A minibinder against a YceI-like protein

The starting design is a 90-residue helical minibinder that rests its first two helices against its target, a lipid/polyisoprenoid-binding YceI-like domain-containing protein from Cystobacterineae. All structures and mutation effects described here come from computation, with no experimental measurement.

Target sequence: MMSLRSMIVQRVLFLWLFLGAPSVAFAEGFTLQGATKVSFTGKGPAGFKMVGTTEKLSLQDDGQSITFTVPLDSLDTGIELRNRHMKEKYLETGKFPQAVLVVKRSELLVPAKGETKSGQAKGMLTLHGATQEVVLQYRAERAADQTTKVTSQVKLNFKNFGVDVPSYMGVTVKPDIDVDVAFEVTQA

Starting design: NEREEQVRAVYRFMKRLIKKFRKVVERGEELTLDKLEFILDWFEFIYRFFMKNRGLFEKLIGREEAERLLERIKEVYNQILRAYRELESQ

Predicted starting complex, target first:
């Protein structure tokens, strides 16, 4: 059964072919290769950094947009009790299992072989049932062998996504979160 | 240096956290499972930080004070853990 996304992509490519669109429209999308890392960092008391990490990132590129998905139940803080609180009380991962970021390909600078490109892009992040525009800083370095290494940084405020940050006994965690992403892609 | 400043800040935080917990107990404030889990998390975290940086604590606040602080952290942690287990068993 074809998904709605698959049908839309097919129709766009079909129209380009019938209208004599440039063959560049057949350059297919990026595919993840190798390890991925996503880190969420908040600031706690006494200058502590409260870090959650995951190596589970998926990417879907339909030619117009790139969709990144992180299963939030895969986040690891290094402390089991903190993991349970983050999942059950703060992010509510049973109800909102994923963070999803959609970035239009037109927002991105794609390096040629041996090039490095850096820039800003706007994307739509869905987290905790809310969707907000975010700004990504990124660096993409393409090697001669068609692999591209990407690092990206995003600044969030969990309150803008309806995430309650804990405060008890004068202990508080700031809602400002730095997200760091690292992955590698190829283009077929 | 930056690590010394962090150790000093953590020392003040540890003392404040111990003092606030004692007040919660003295006032008879309700200690739900959620609240106990929250403070257990922070006491475990500061214990791990102390043990990793014990030498610097001893240098900056003195060996005797560092040992007394460690004993107080362990005492409060065990008190919280007992309260948690009692509520969980209900």
């Amino acid at each position: 059964m074809m998904s709605l996304r698959s049908m839309i992509v097919q129709r766009v490519l079909f129209l380009w072919l019938f209208l004599g669109a440039p063959s560049v429209a057949f350059a297919e999308g990026f595919t993840l290769q190798g390890a991925t890392k996503v880190s969420f960092t908040g600031k706690g008391p006494a200058g502590f950094k409260m870090v959650g990490t995951t190596e589970k990132l998926s990417l879907q590129d339909d030619g117009q947009s790139i969709t990144f998905t992180v299963p939030l139940d895969s986040l690891d803080t290094g402390i089991e009790l903190r993991n349970r609180h983050m999942k059950e009380k703060y992010l509510e991962t049973g109800k909102f299992p994923q963070a999803v970021l959609v970035v239009k390909r037109s927002e991105l600078l794609v390096p040629a072989k041996g090039e490095t490109k850096s820039g800003q892009a706007k994307g739509m992040l869905t987290l905790h049932g809310a969707t907000q525009e975010v700004v990504l800083q990124y660096r993409a370095e393409r090697a001669a062998d068609q692999t591209t290494k990407v690092t990206s940084q995003v600044k969030l405020n969990f309150k803008n996504f309806g995430v309650d940050v804990p405060s008890y006994m004068g202990v508080t965690v700031k809602p400002d979160i730095d997200v760091d992403v690292a992955f590698e892609v190829t283009q077929a | 240096n930056e690590r010394e400043e962090q150790v000093r800040a953590v020392y003040r935080f540890m003392k404040r956290l111990i003092k606030k917990f004692r007040k919660v107990v003295e006032r008879g404030e309700e200690l739900t499972l959620d609240k106990l889990e929250f403070i257990l998390d922070w006491f475990e975290f500061i214990y791990r930080f102390f043990m990793k940086n014990r030498g610097l604590f001893e240098k900056l606040i003195g060996r005797e004070e560092a040992e007394r602080l460690l004993e107080r952290i362990k005492e409060v942690y065990n008190q919280i853990l007992r309260a948690y287990r009692e509520l969980e068993s209900q």

On binder helix 1, Ala9, Val10 and Phe13 lie over target Pro45, Ala46 and Phe48, while binder Lys20, Phe21 and Val24 gather around target Met169. On helix 2, Lys35, Phe38 and Ile39 meet the target loop from Pro166 to Val171, and binder Trp42, Phe45 and Phe49 touch target Phe48, in a strand. Binder Asp34, Glu37 and Asp41 form salt bridges with the target's helical Lys89, Arg84 and Arg82, respectively. Each trial alters the working design, meaning the best so far, and is compared with it.

Trial 1. What does I39Y do in helix 2?

Result: The variant ranks worse. Binder Ile39 sits against target Tyr168 and Met169, and with tyrosine the complex cannot be modelled reliably. The ring may be too large for the space beside this loop.

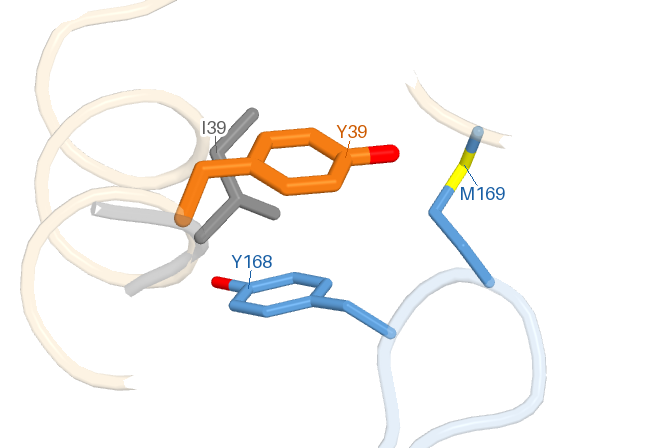
I39Y beside target Tyr168 and Met169, with the old side chain gray, the new one orange and target residues blue. Throughout, dashed lines are the polar contacts of just the one model drawn; a bond that most other predictions lack is treated as absent in the text.

Trial 2. How does the design respond to Y84A in helix 3?

Result: The modelled interaction is about as strong as before. Binder Tyr84 only grazes target Arg84, and alanine makes no lasting contact, so there seems little to lose in this pose.

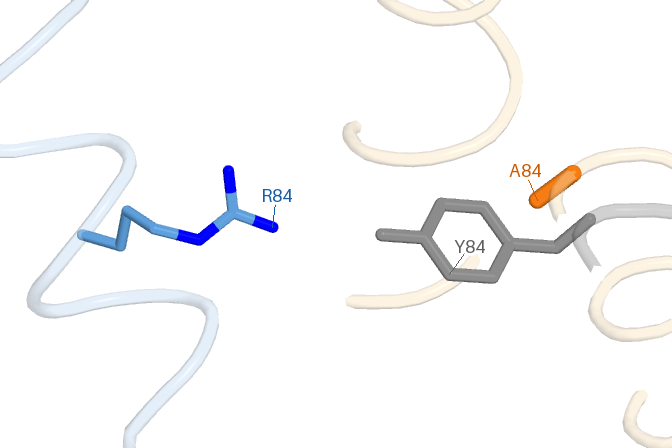
Binder mutation Y84A near target Arg84.

Trial 3. What follows from L40F in helix 2?

Result: The mutation is computed to be neutral. Phenylalanine settles against target Leu81, which binder Leu40 hardly reaches, but the added contact brings no evident benefit.

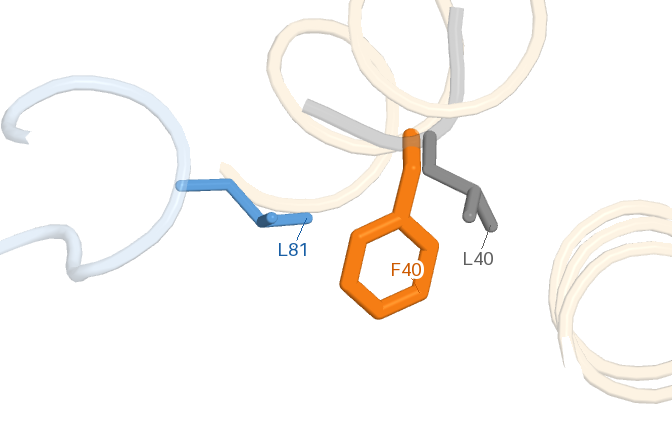
L40F with target Leu81.

Trial 4. Does V10I, in helix 1, change anything?

Result: Predicted affinity stays about level. Either branched hydrophobic side chain rests on target Phe48, and the contacts gained and lost elsewhere may cancel.

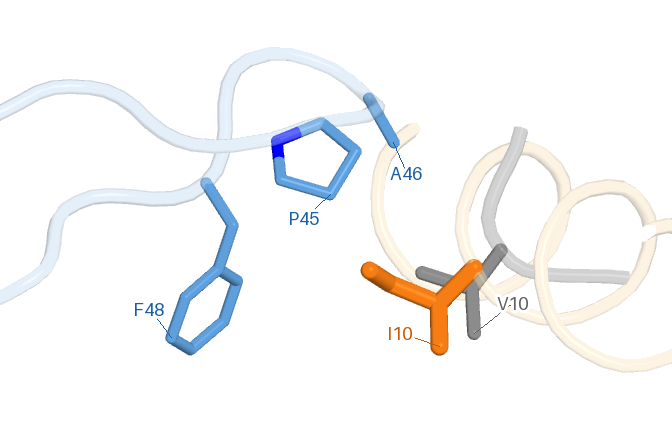
V10I with target Pro45, Ala46 and Phe48.

Trial 5. What is the effect of A9S, one position earlier?

Result: The design ranks about the same. Serine touches target Ala46 more lightly than alanine does, suggesting that a small residue here need not fit closely.

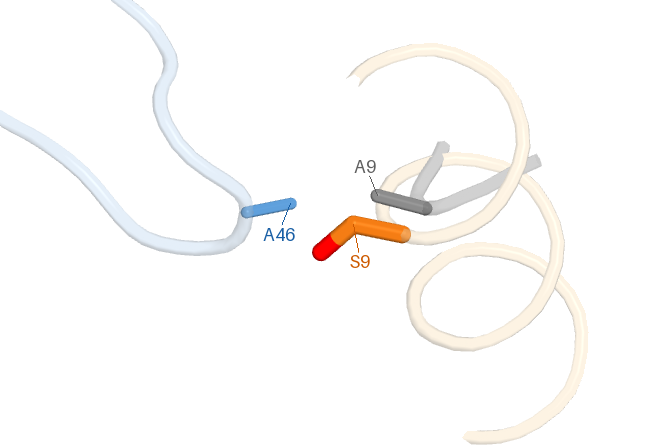
A9S next to target Ala46.

Trial 6. How does K20Y + V24I fare in helix 1?

Result: The pair is computed to be unfavorable. Binder Lys20 and Val24 both contact target Met169, with the lysine also reaching target Gly170, and the variant has no dependable placement. Bulkier side chains may crowd the loop, though neither mutation can be singled out.

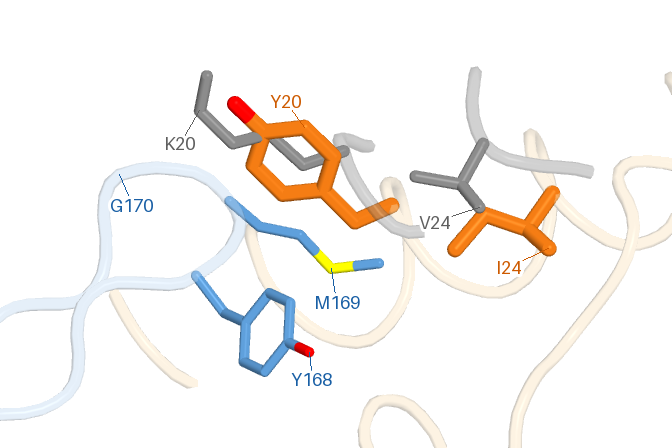
K20Y + V24I with target Tyr168, Met169 and Gly170.

Trial 7. What happens with W42V in helix 2?

Result: The modelled interaction gets much stronger, and this becomes the working design. Binder Trp42 contacts target Pro45, Phe48, Met50 and Val171, of which valine keeps Phe48 and Val171. The binder shifts, giving up some helix 1 contacts, and its Phe38 now reaches target Phe48, Met50 and Val173. Tryptophan probably keeps that ring from seating in this hydrophobic patch, so a residue with many contacts can still obstruct a better fit.

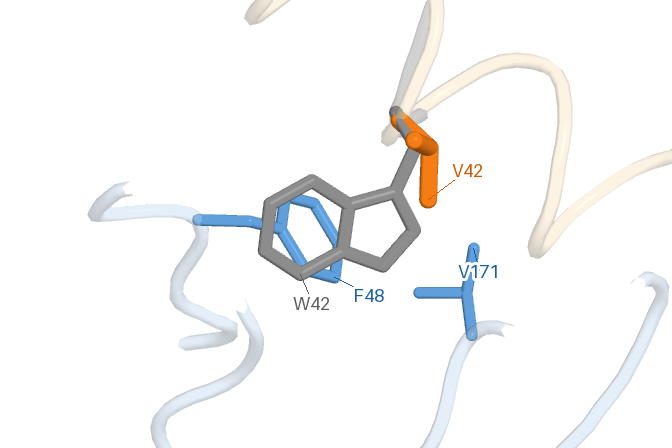
W42V with target Phe48 and Val171, the old binder superimposed on the new pose.

Trial 8. What comes of L17A + E37K, in helices 1 and 2?

Result: The combination is expected to reduce affinity greatly. In the working design, binder Leu17 touches target Met169, while binder Glu37 lies against target Leu81 and Arg82 and hydrogen-bonds to the arginine's backbone. No trustworthy pose emerges for the variant. Lost hydrophobic contact and a positive charge facing a basic helix could each contribute.

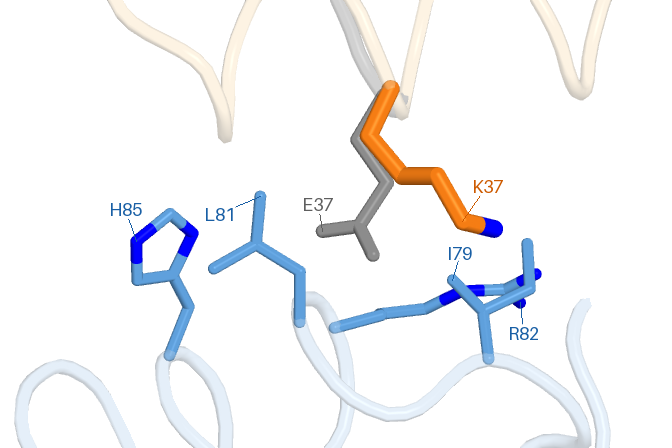
E37K with target Ile79, Leu81, Arg82 and His85, the variant superimposed on the earlier pose.

Trial 9. How does A9R in helix 1 compare?

Result: It ranks far worse. Alanine and arginine both merely brush target Ala46, so local contacts do not explain the drop. Farther away, binder Phe38 loses target Phe48, Met50 and Ser167, which hints that the long side chain disturbs the binder's seating.

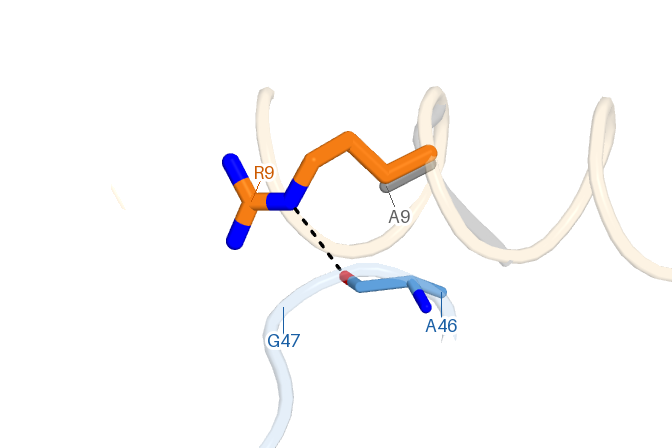
A9R with target Ala46 and Gly47, the old binder overlaid on the new pose.

Trial 10. What does F38S do in helix 2?

Result: The modelled interaction gets much weaker. Binder Phe38 spans target Phe48 and Met50 and the loop from Pro166 to Val173, whereas serine only skims target His85 and Val171. The binder moves, and new salt bridges from its Glu37 to target Arg84 and Lys89 apparently cannot replace the ring's hydrophobic packing.

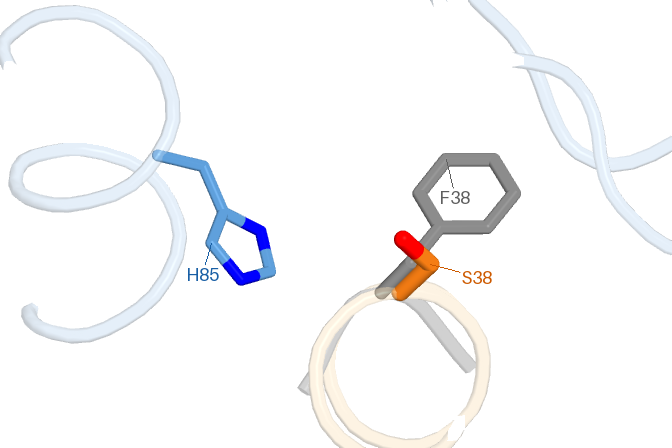
F38S with target His85, the old binder overlaid on the new pose.

Trial 11. Where does I39Q, at the next position, leave the design?

Result: The mutation is expected to reduce affinity. Glutamine keeps isoleucine's contacts with target Tyr168 and Met169 and adds a hydrogen bond to the tyrosine's backbone. That bond may not repay the cost of removing water from a polar amide.

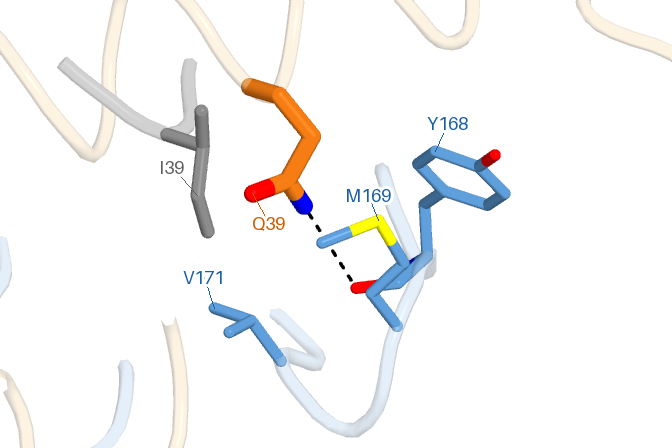
I39Q with target Tyr168, Met169 and Val171.

Trial 12. What follows from L33R, early in helix 2?

Result: It is computed to be strongly unfavorable. Binder Leu33 leans on target Leu81, while arginine puts a positive charge near target Arg84. Repulsion plausibly drives the accompanying change of pose, in which binder Phe38 again loses target Phe48, Met50 and Ser167.

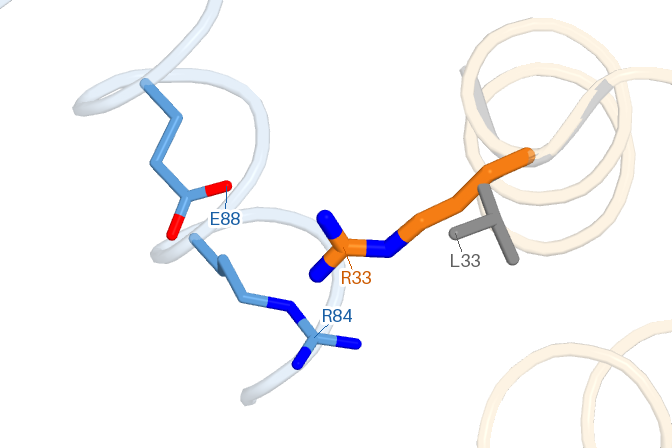
L33R with target Arg84 and Glu88, the old binder superimposed on the new pose.

Trial 13. How does L17M fare in helix 1?

Result: The ranking is essentially unchanged. Methionine retains leucine's contact with target Met169 and also reaches target Val171, so either hydrophobic side chain appears to serve.

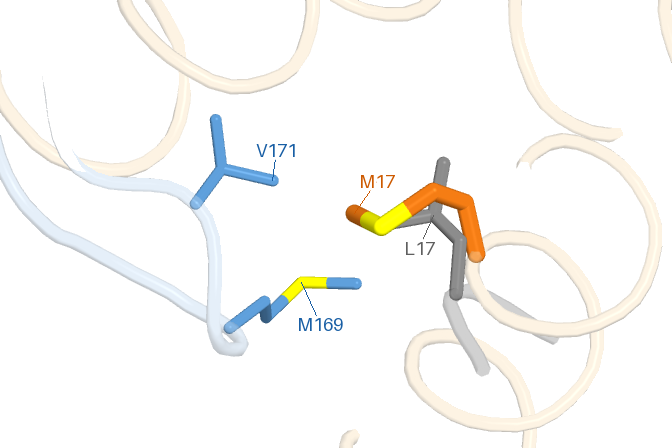
L17M with target Met169 and Val171.

Trial 14. What is the effect of F13L + D41G, in helices 1 and 2?

Result: The pair is expected to enhance affinity, and both mutations enter the working design. Binder Leu13 keeps target Pro45 but gives up phenylalanine's contacts with target Ala46 and Val171. Binder Gly41 scarcely touches target Phe48 and Arg82, and aspartate's salt bridge to the latter is gone. Meanwhile, binder Gln6 hydrogen-bonds to the backbone of target Ala46, binder Ala9 regains that residue, and binder Ile39 reaches target Val171. Smaller side chains may let the helices settle closer, but the share of each mutation is unknown.

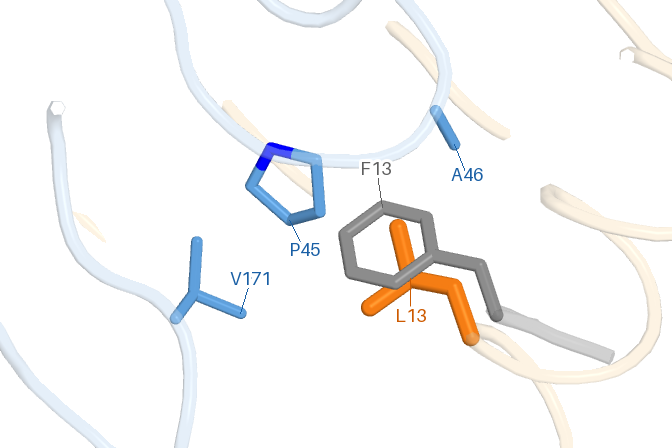
F13L with target Pro45, Ala46 and Val171.

Trial 15. What happens with F38M + I39Q in helix 2?

Result: This variant ranks far worse. Methionine stays on the target loop but lacks phenylalanine's contacts with target Phe48, Met50 and Val173. Glutamine again bonds to the backbone of target Tyr168, and loses target Val171. Since I39Q alone is unfavorable in an earlier design, the drop cannot be assigned wholly to F38M.

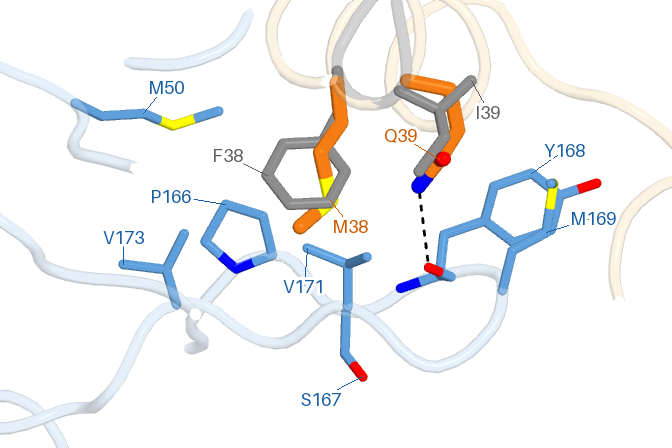
F38M + I39Q with target Met50 and loop residues including Pro166, Tyr168 and Val171.

Trial 16. How does the same helix take K35Y + F38V?

Result: Predicted affinity falls sharply. Binder Lys35 lies along target Tyr168 and binder Phe38 fills the hydrophobic patch, but the variant's position on the target is uncertain. Valine is probably too short to replace the ring, although the new tyrosine may also interfere.

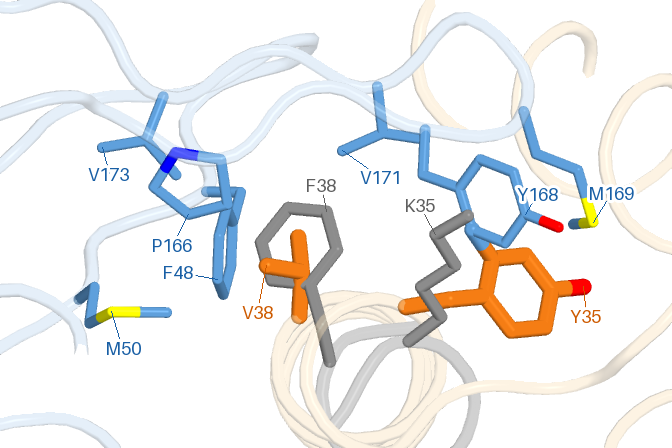
K35Y + F38V with target residues including Phe48, Met50, Tyr168 and Val171.

Trial 17. What does Y84L do in helix 3?

Result: The mutation is computed to be favorable and is carried forward. Binder Tyr84 by now rests on target Leu81, and leucine keeps that contact while binder Glu37 gains a hydrogen bond to target His85. A compact aliphatic side chain may fit here more easily. The neutral Y84A belongs to an earlier pose, in which this position hardly meets the target.

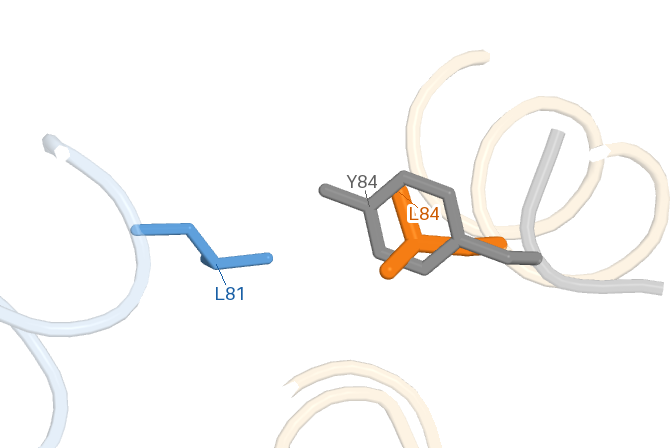
Y84L with target Leu81.

The best design overall carries F13L + D41G + W42V + Y84L. It ranks far better than the start, and its interface is predicted with confidence.

Final design: NEREEQVRAVYRLMKRLIKKFRKVVERGEELTLDKLEFILGVFEFIYRFFMKNRGLFEKLIGREEAERLLERIKEVYNQILRALRELESQ

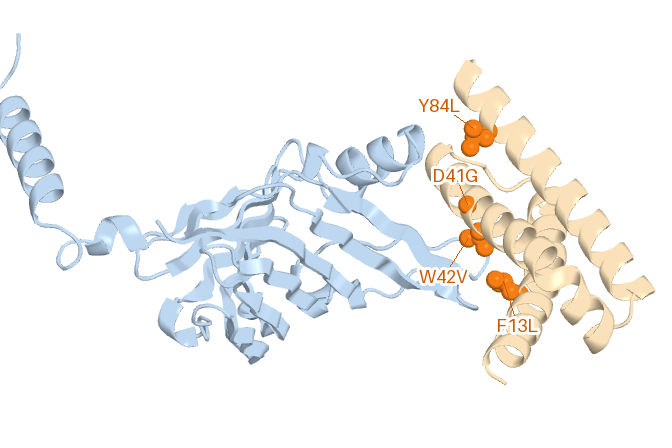
The final complex, with the target pale blue, the binder pale orange and side chains that differ from the start as orange spheres.

The predictions favor a binder centered on helix 2, with aromatic Phe38 lodged between the target's Phe48 and Met50 and its Pro166 to Val173 loop. Beside that ring, they favor modest hydrophobic side chains, binder Ile39 and Val42, and the smaller Leu13 and Gly41 taken together. Around this center, the preferred binder has a small residue at position 9, leucine or methionine at 17 against target Met169, and leucines at 33 and 84 near target Leu81. It also retains acidic Asp34 and Glu37, facing target Lys89, Arg82 and His85.

The models argue against tryptophan at binder position 42, tyrosine or glutamine at 39, arginine at 9 or 33, and enlarging 20 and 24 together. Above all, they disfavor replacing binder Phe38 or drawing it away from the target's hydrophobic patch, even when new polar contacts form in exchange.